The target is a bacterial DinB family protein.

Target sequence: MIDKQMVLDSMLKEIHAIRHLASKVPAGFESYRPGEKQRSMIELLRYLTYCGISGLKAGLSGNWDIGKSLAEGAAKLSLAEIPAALDRQASELKGLFAAIAPDDLSKKMIQRPGQEALPLGRFILDSGFKYLPSYKMQLFLYLKQSGQQSLNSSNLWRGEDPKPN

Starting nanobody, numbered sequentially along the chain: QVQLVESGGGLVQAGDSLRLSCAASGRNFKIYVMGWFRQAPGKERERVASIDLEDGSTDYADSVKGRFTISRDNAKRTLYLQMNTLKPEDTAVYYCAALLEGGRFYWGQGTQVTVSS

All structures and outcomes here are computed, and none has been confirmed by experiment.

The first mutant, Asp59Ile with Gly103Gln, is predicted to destabilize the complex greatly. In the starting design, which remains the parent, CDR2 Asp59 rests on target Pro26 and hydrogen-bonds to the Ala27 backbone, while CDR3 Gly103 pairs backbones with target Arg33. Isoleucine cannot make that side-chain bond, but the mutant has no reliable pose to show which edit matters.

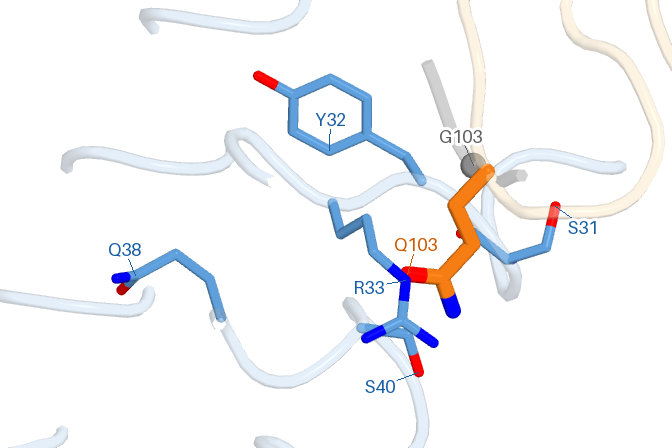
Gly103Gln overlaid on the parent's pose near target Tyr32 and Arg33, with the old side chain gray, the new one orange and target residues blue. These views use one predicted model apiece and draw its polar contacts as dashes; some don't hold up in repeat predictions, and the text doesn't count them.

Tyr32Leu with Asp59Arg strongly disfavors binding in the prediction. The binder loses the CDR1 ring that lies against target Ser31, and the charge beside target Pro26 and Ala27 is reversed. The long arginine may fit poorly, though the mutant's placement is too uncertain to tell.

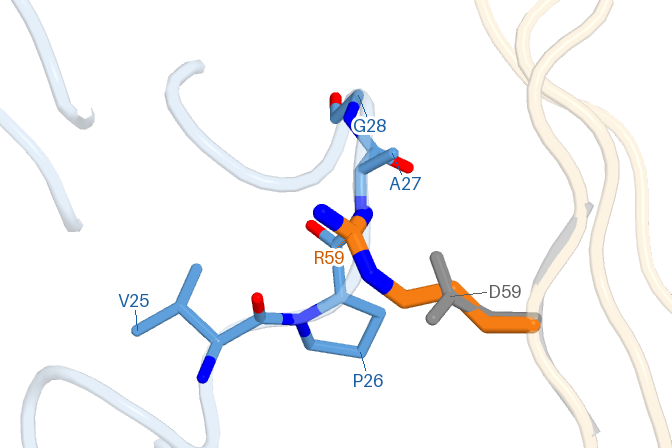
Asp59Arg overlaid on the parent's pose beside target Pro26 and Ala27.

With Ser50Gly and Asp59Leu, affinity is expected to fall sharply. The edits remove a CDR2 side chain that touches target Phe29 and the carboxylate that bonds to target Ala27. No dependable pose emerges, and the two effects cannot be separated.

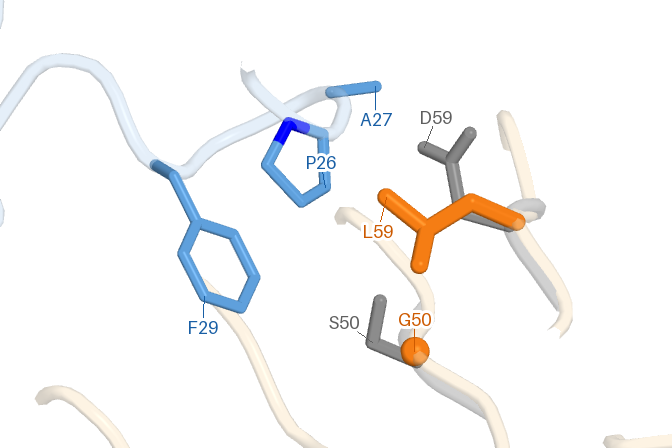
Asp59Leu and Ser50Gly overlaid on the parent's pose near target Pro26, Ala27 and Phe29.

Tyr32Ser with Ser57Arg makes the binder's predicted binding better. Ser32 only grazes target Gly28 and Ser31, so the tyrosine's packing seems dispensable. In CDR2, Arg57 lies against target Ala27, which serine hardly reached, and its charge may suit nearby Glu30. This mutant becomes the parent.

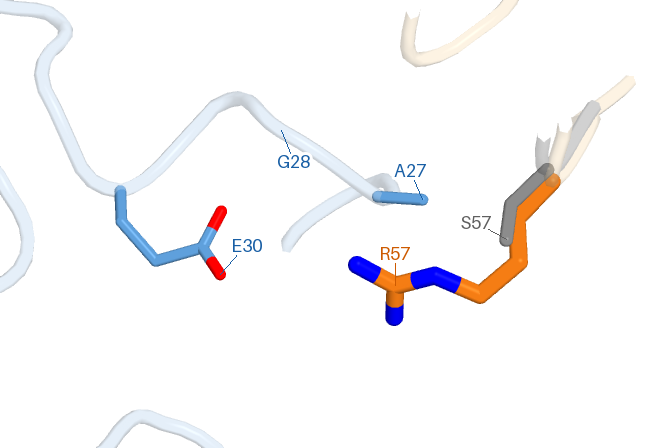
Ser57Arg with target Ala27, Gly28 and Glu30.

Modelled affinity after Ser50Trp and Arg104Ile stands far below the parent's. Arg104 in CDR3 only brushes target Arg33 and Glu36 in the parent, whereas Ser50 sits against target Phe29. Tryptophan may be too large there, but no trustworthy pose is available to check this.

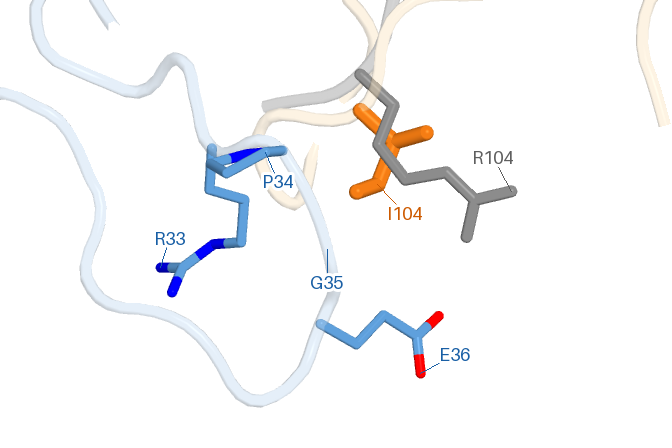
Arg104Ile beside target Arg33, Pro34, Gly35 and Glu36.

Ser32Leu with Val33Gly stabilizes the predicted complex. Leu32 touches the target as lightly as serine did, and Gly33 gives up valine's packing on target Gly28 and Phe29. In the framework, Glu44 reaches target Ser150 and Arg45 pairs backbones with target Gln149 and Ser150. Binder Glu46 loses target Gln149, and binder Arg47 loses target Phe29 and its backbone bond to Gly147. The CDR1 changes may let the nanobody settle differently. Both edits are carried forward.

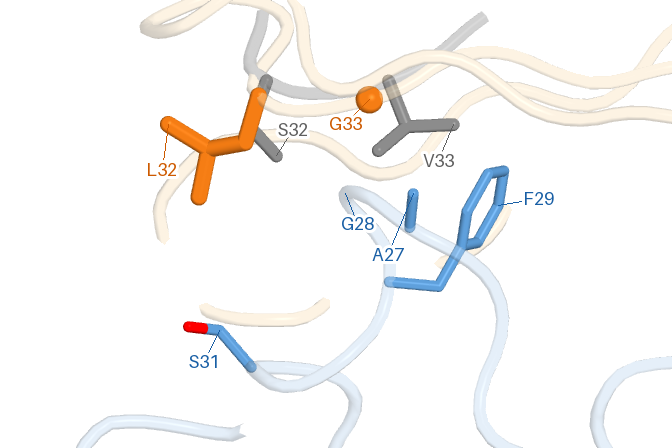
Val33Gly and Ser32Leu facing target Gly28, Phe29 and Ser31.

Ser50Gly with Phe105Tyr is predicted to disfavor binding heavily. Tyr105 in CDR3 keeps the packing on target Phe29, Tyr32 and Ser146 and adds a hydrogen bond to Ser146. Gly50, however, loses serine's contact with target Phe29 and its bond to the Ala27 backbone, and binder Arg45 loses its backbone pairing. The new bond evidently does not ensure a better interface.

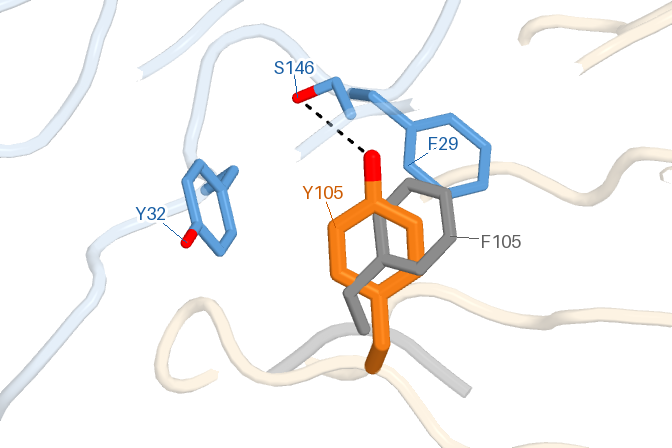
Phe105Tyr among target Phe29, Tyr32 and Ser146.

Given Leu32Tyr and Asp59Trp, affinity will probably drop steeply. Tyr32 merely skims target Gly28. Trp59 lies against target Pro26 and Gln148 but forfeits the bond to Ala27. Binder Arg47 gains bonds to the target backbone at Ser146 and Gly147, while Arg45 loses its pairing with Gln149 and Ser150, suggesting that the added bulk shifts the framework.

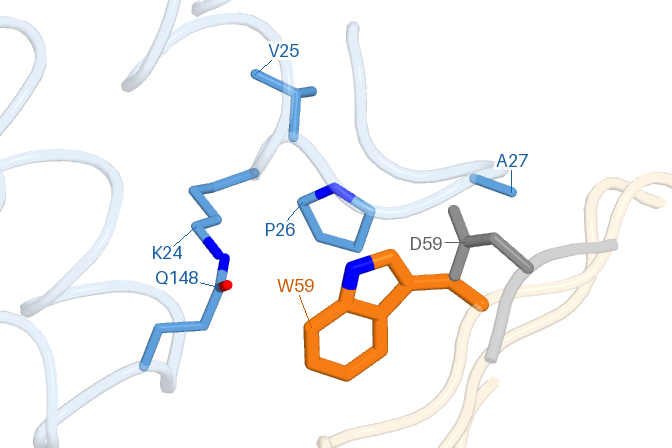
Asp59Trp near target Pro26, Ala27 and Gln148.

Ser50Lys with Ile51Tyr leaves the binder much worse in the prediction. In the parent, Ser50 fits against target Ala27 and Phe29, and Ile51 just reaches Ala27 and Gly28. Larger residues may crowd this loop, though the mutant cannot be placed with confidence.

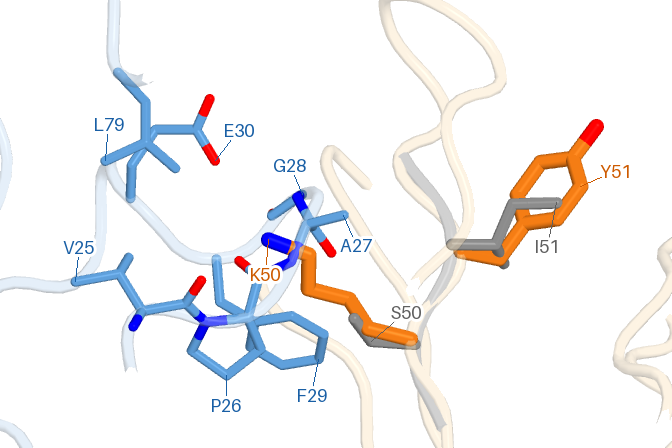
Ser50Lys and Ile51Tyr overlaid on the parent's pose along target Val25 to Glu30.

Predicted affinity after Leu32Val, Asp52Ser, Leu99Asn and Phe105Leu stands above the parent's. Val32 stays at the fringe, and Ser52 removes a negative charge close to target Glu30. In CDR3, Asn99 keeps leucine's contact with target Phe29 and trades packing on Ser31 and Tyr32 for hydrogen bonds to Ser31 and the Gly28 backbone. Leu105 retains the ring's partners. Binder Phe37, Ser50 and Trp107 gain contact with target Phe29, Pro26 and Ser146 respectively, perhaps reflecting a closer fit. No single edit can be credited, and all four pass into the new parent.

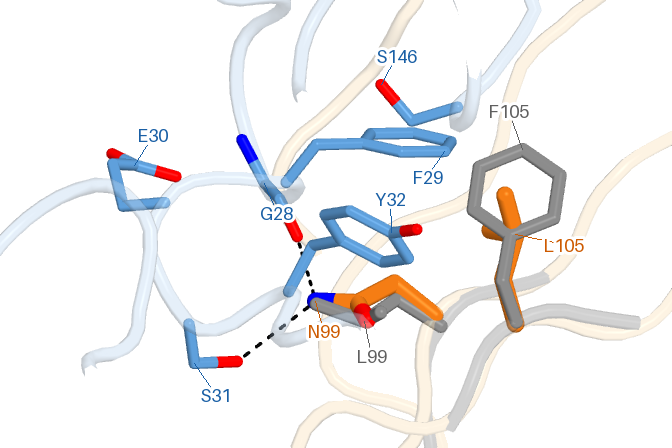
Leu99Asn and Phe105Leu with target Gly28, Phe29, Ser31, Tyr32 and Ser146.

Ala97Ser with Leu105Gln destabilizes the modelled complex. Both parent residues pack on target Phe29, and both replacements lose it, with Gln105 keeping only target Tyr32. Polar groups are probably a poor substitute for hydrocarbon on this side of the ring.

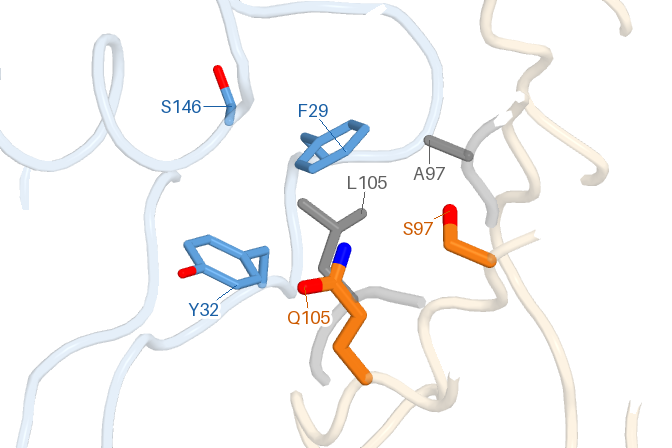
Leu105Gln and Ala97Ser near target Phe29, Tyr32 and Ser146.

Together, Ser50Asp, Ser52Ala, Gly103Asn and Leu105Phe are expected to disfavor binding strongly. Asp50 still bonds to target Ala27 but leaves Phe29, and Asn103 touches target Arg33 without glycine's backbone bond. Ala52 rests on target Ala27, and Phe105 keeps leucine's partners. Binder Asp59 also loses target Pro26 and Ala27, and binder Ala97 loses Phe29. The fit seems to loosen in several places.

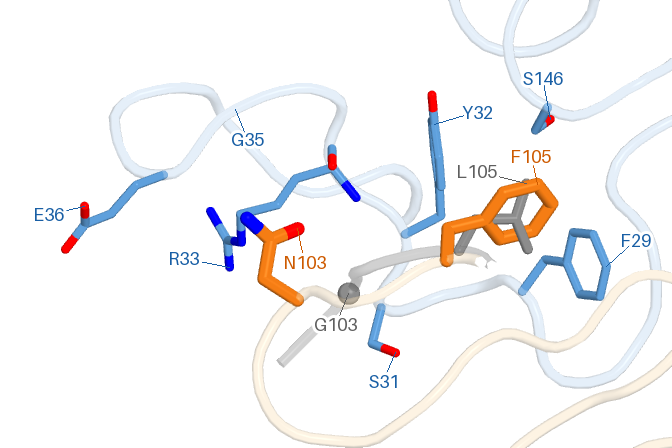
Leu105Phe and Gly103Asn near target Phe29, Tyr32, Arg33 and Ser146.

With Arg57Ile and Thr58Ile, affinity will probably stay about the same. Ile57 still lies on target Ala27 but lacks the salt bridge that Arg57 makes to Glu30 in the parent. Ile58 loses a faint touch on target Ala27, and binder Asp59 slips off Pro26. The salt bridge appears to add little, and the parent is kept.

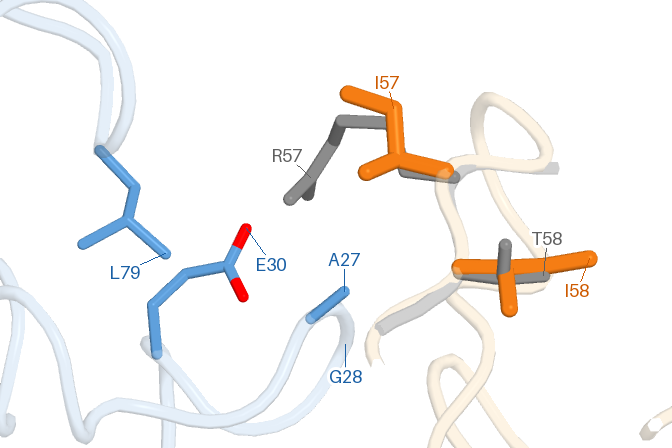
Arg57Ile and Thr58Ile beside target Ala27, Gly28 and Glu30.

Gly33Pro with Gly103Leu makes predicted binding far worse. The parent's Gly33 lies close to target Gly28 and Phe29, and its Gly103 bonds to the Arg33 backbone. Either site may need glycine's flexibility or small size in this parent, but without a credible pose that remains an inference.

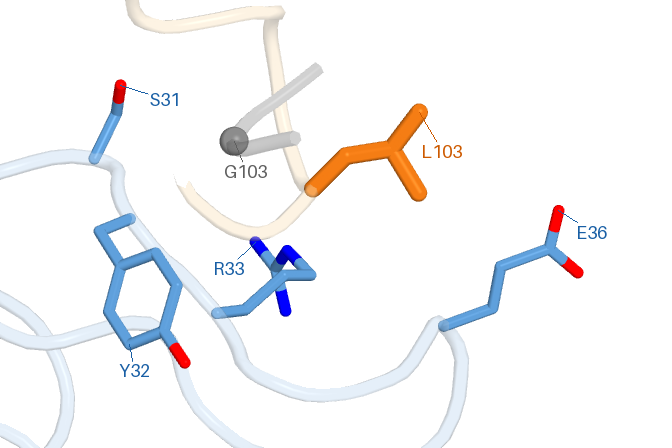
Gly103Leu overlaid on the parent's pose near target Tyr32, Arg33 and Glu36.

Computed affinity after the binder edits Phe29Ser, Ser52Asp, Arg57Ile and Asn99Leu is roughly level with the parent's. Binder position 29 makes no lasting contact either way. Asp52 brings a negative charge back near target Glu30, Ile57 drops the salt bridge, and Leu99 swaps hydrogen bonds for packing on target Ser31 and Tyr32 while keeping Phe29. These polar details seem negotiable, although the effects could cancel. The parent stays.

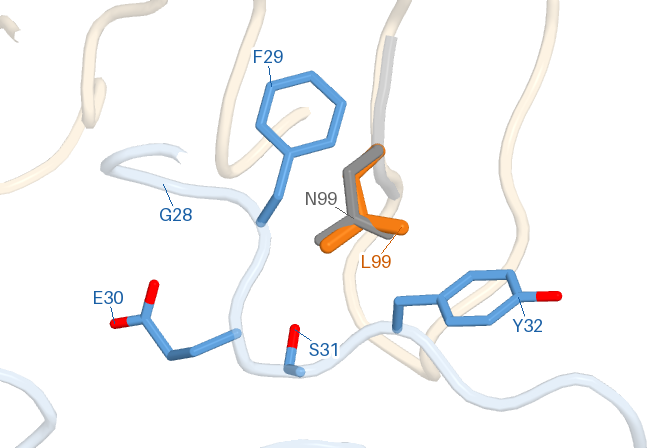
Asn99Leu along target Gly28 to Tyr32.

Asp59Leu with Gly102Ala leaves the predicted complex about as stable as before. Leu59 gives up the bond to target Ala27 and skims the stretch from Ser23 to Ala27, while Ala102 brushes target Ser31 and Arg33. Binder Leu100 gains a backbone bond to target Ser31, Ser50 loses target Phe29, and Arg47 comes near the like-charged target Lys24. Aspartate is therefore not essential at position 59 in this setting, but neither edit is kept.

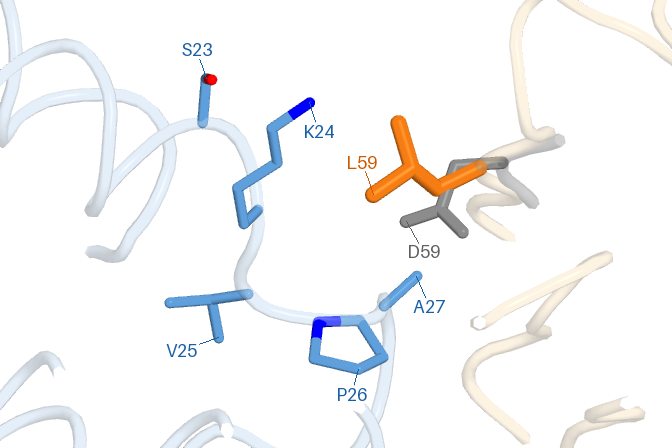
Asp59Leu beside target Ser23 to Ala27.

Ser52Gln with Gly103Ile greatly disfavors binding in the model. Gln52 presses more closely on target Ala27 and Gly28. Ile103 contacts target Arg33 and Glu36 but loses the backbone bond, and binder Trp107 parts from target Ser146. As with asparagine, a side chain at position 103 seems to disrupt the backbone pairing.

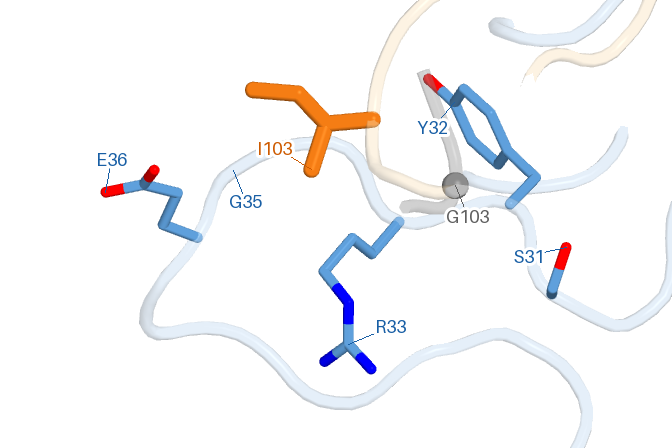
Gly103Ile near target Tyr32, Arg33 and Glu36.

The best design carries Tyr32Val, Val33Gly, Asp52Ser, Ser57Arg, Leu99Asn and Phe105Leu. It is predicted to bind far better than the start, with a confidently modelled interface.

Final sequence: QVQLVESGGGLVQAGDSLRLSCAASGRNFKIVGMGWFRQAPGKERERVASISLEDGRTDYADSVKGRFTISRDNAKRTLYLQMNTLKPEDTAVYYCAANLEGGRLYWGQGTQVTVSS

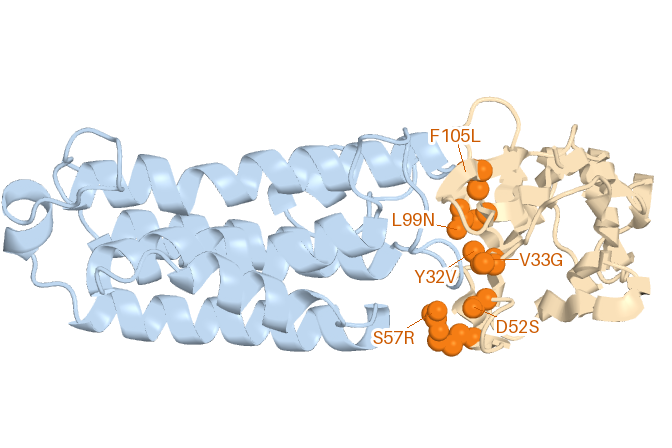
The final complex, with the target pale blue, the binder pale orange and side chains that differ from the start as orange spheres.

The predictions favor a binder that fits closely around the target loop from Pro26 to Arg33. Target Phe29 is central, and is covered by binder Phe37, Ala97 and Leu105, with Asn99 or leucine alongside. Small Ser50 meets the same ring and bonds to the Ala27 backbone, and Gly103 pairs with the Arg33 backbone. Every mutant that replaces Ser50 or Gly103 fares far worse, though always alongside another edit. Framework residues Glu44, Arg45, Arg47 and Trp107 hold a second target stretch, Ser146 to Ser150, but are never varied.

Elsewhere on the binder, the predictions favor a modest side chain at 32 with glycine at 33, and allow some choice at 52, 57 and 99. Aspartate suits position 59, although leucine is tolerated in one context. They argue against bulky residues at 50 or 59, polar replacements at 97 and 105, and any side chain at 103.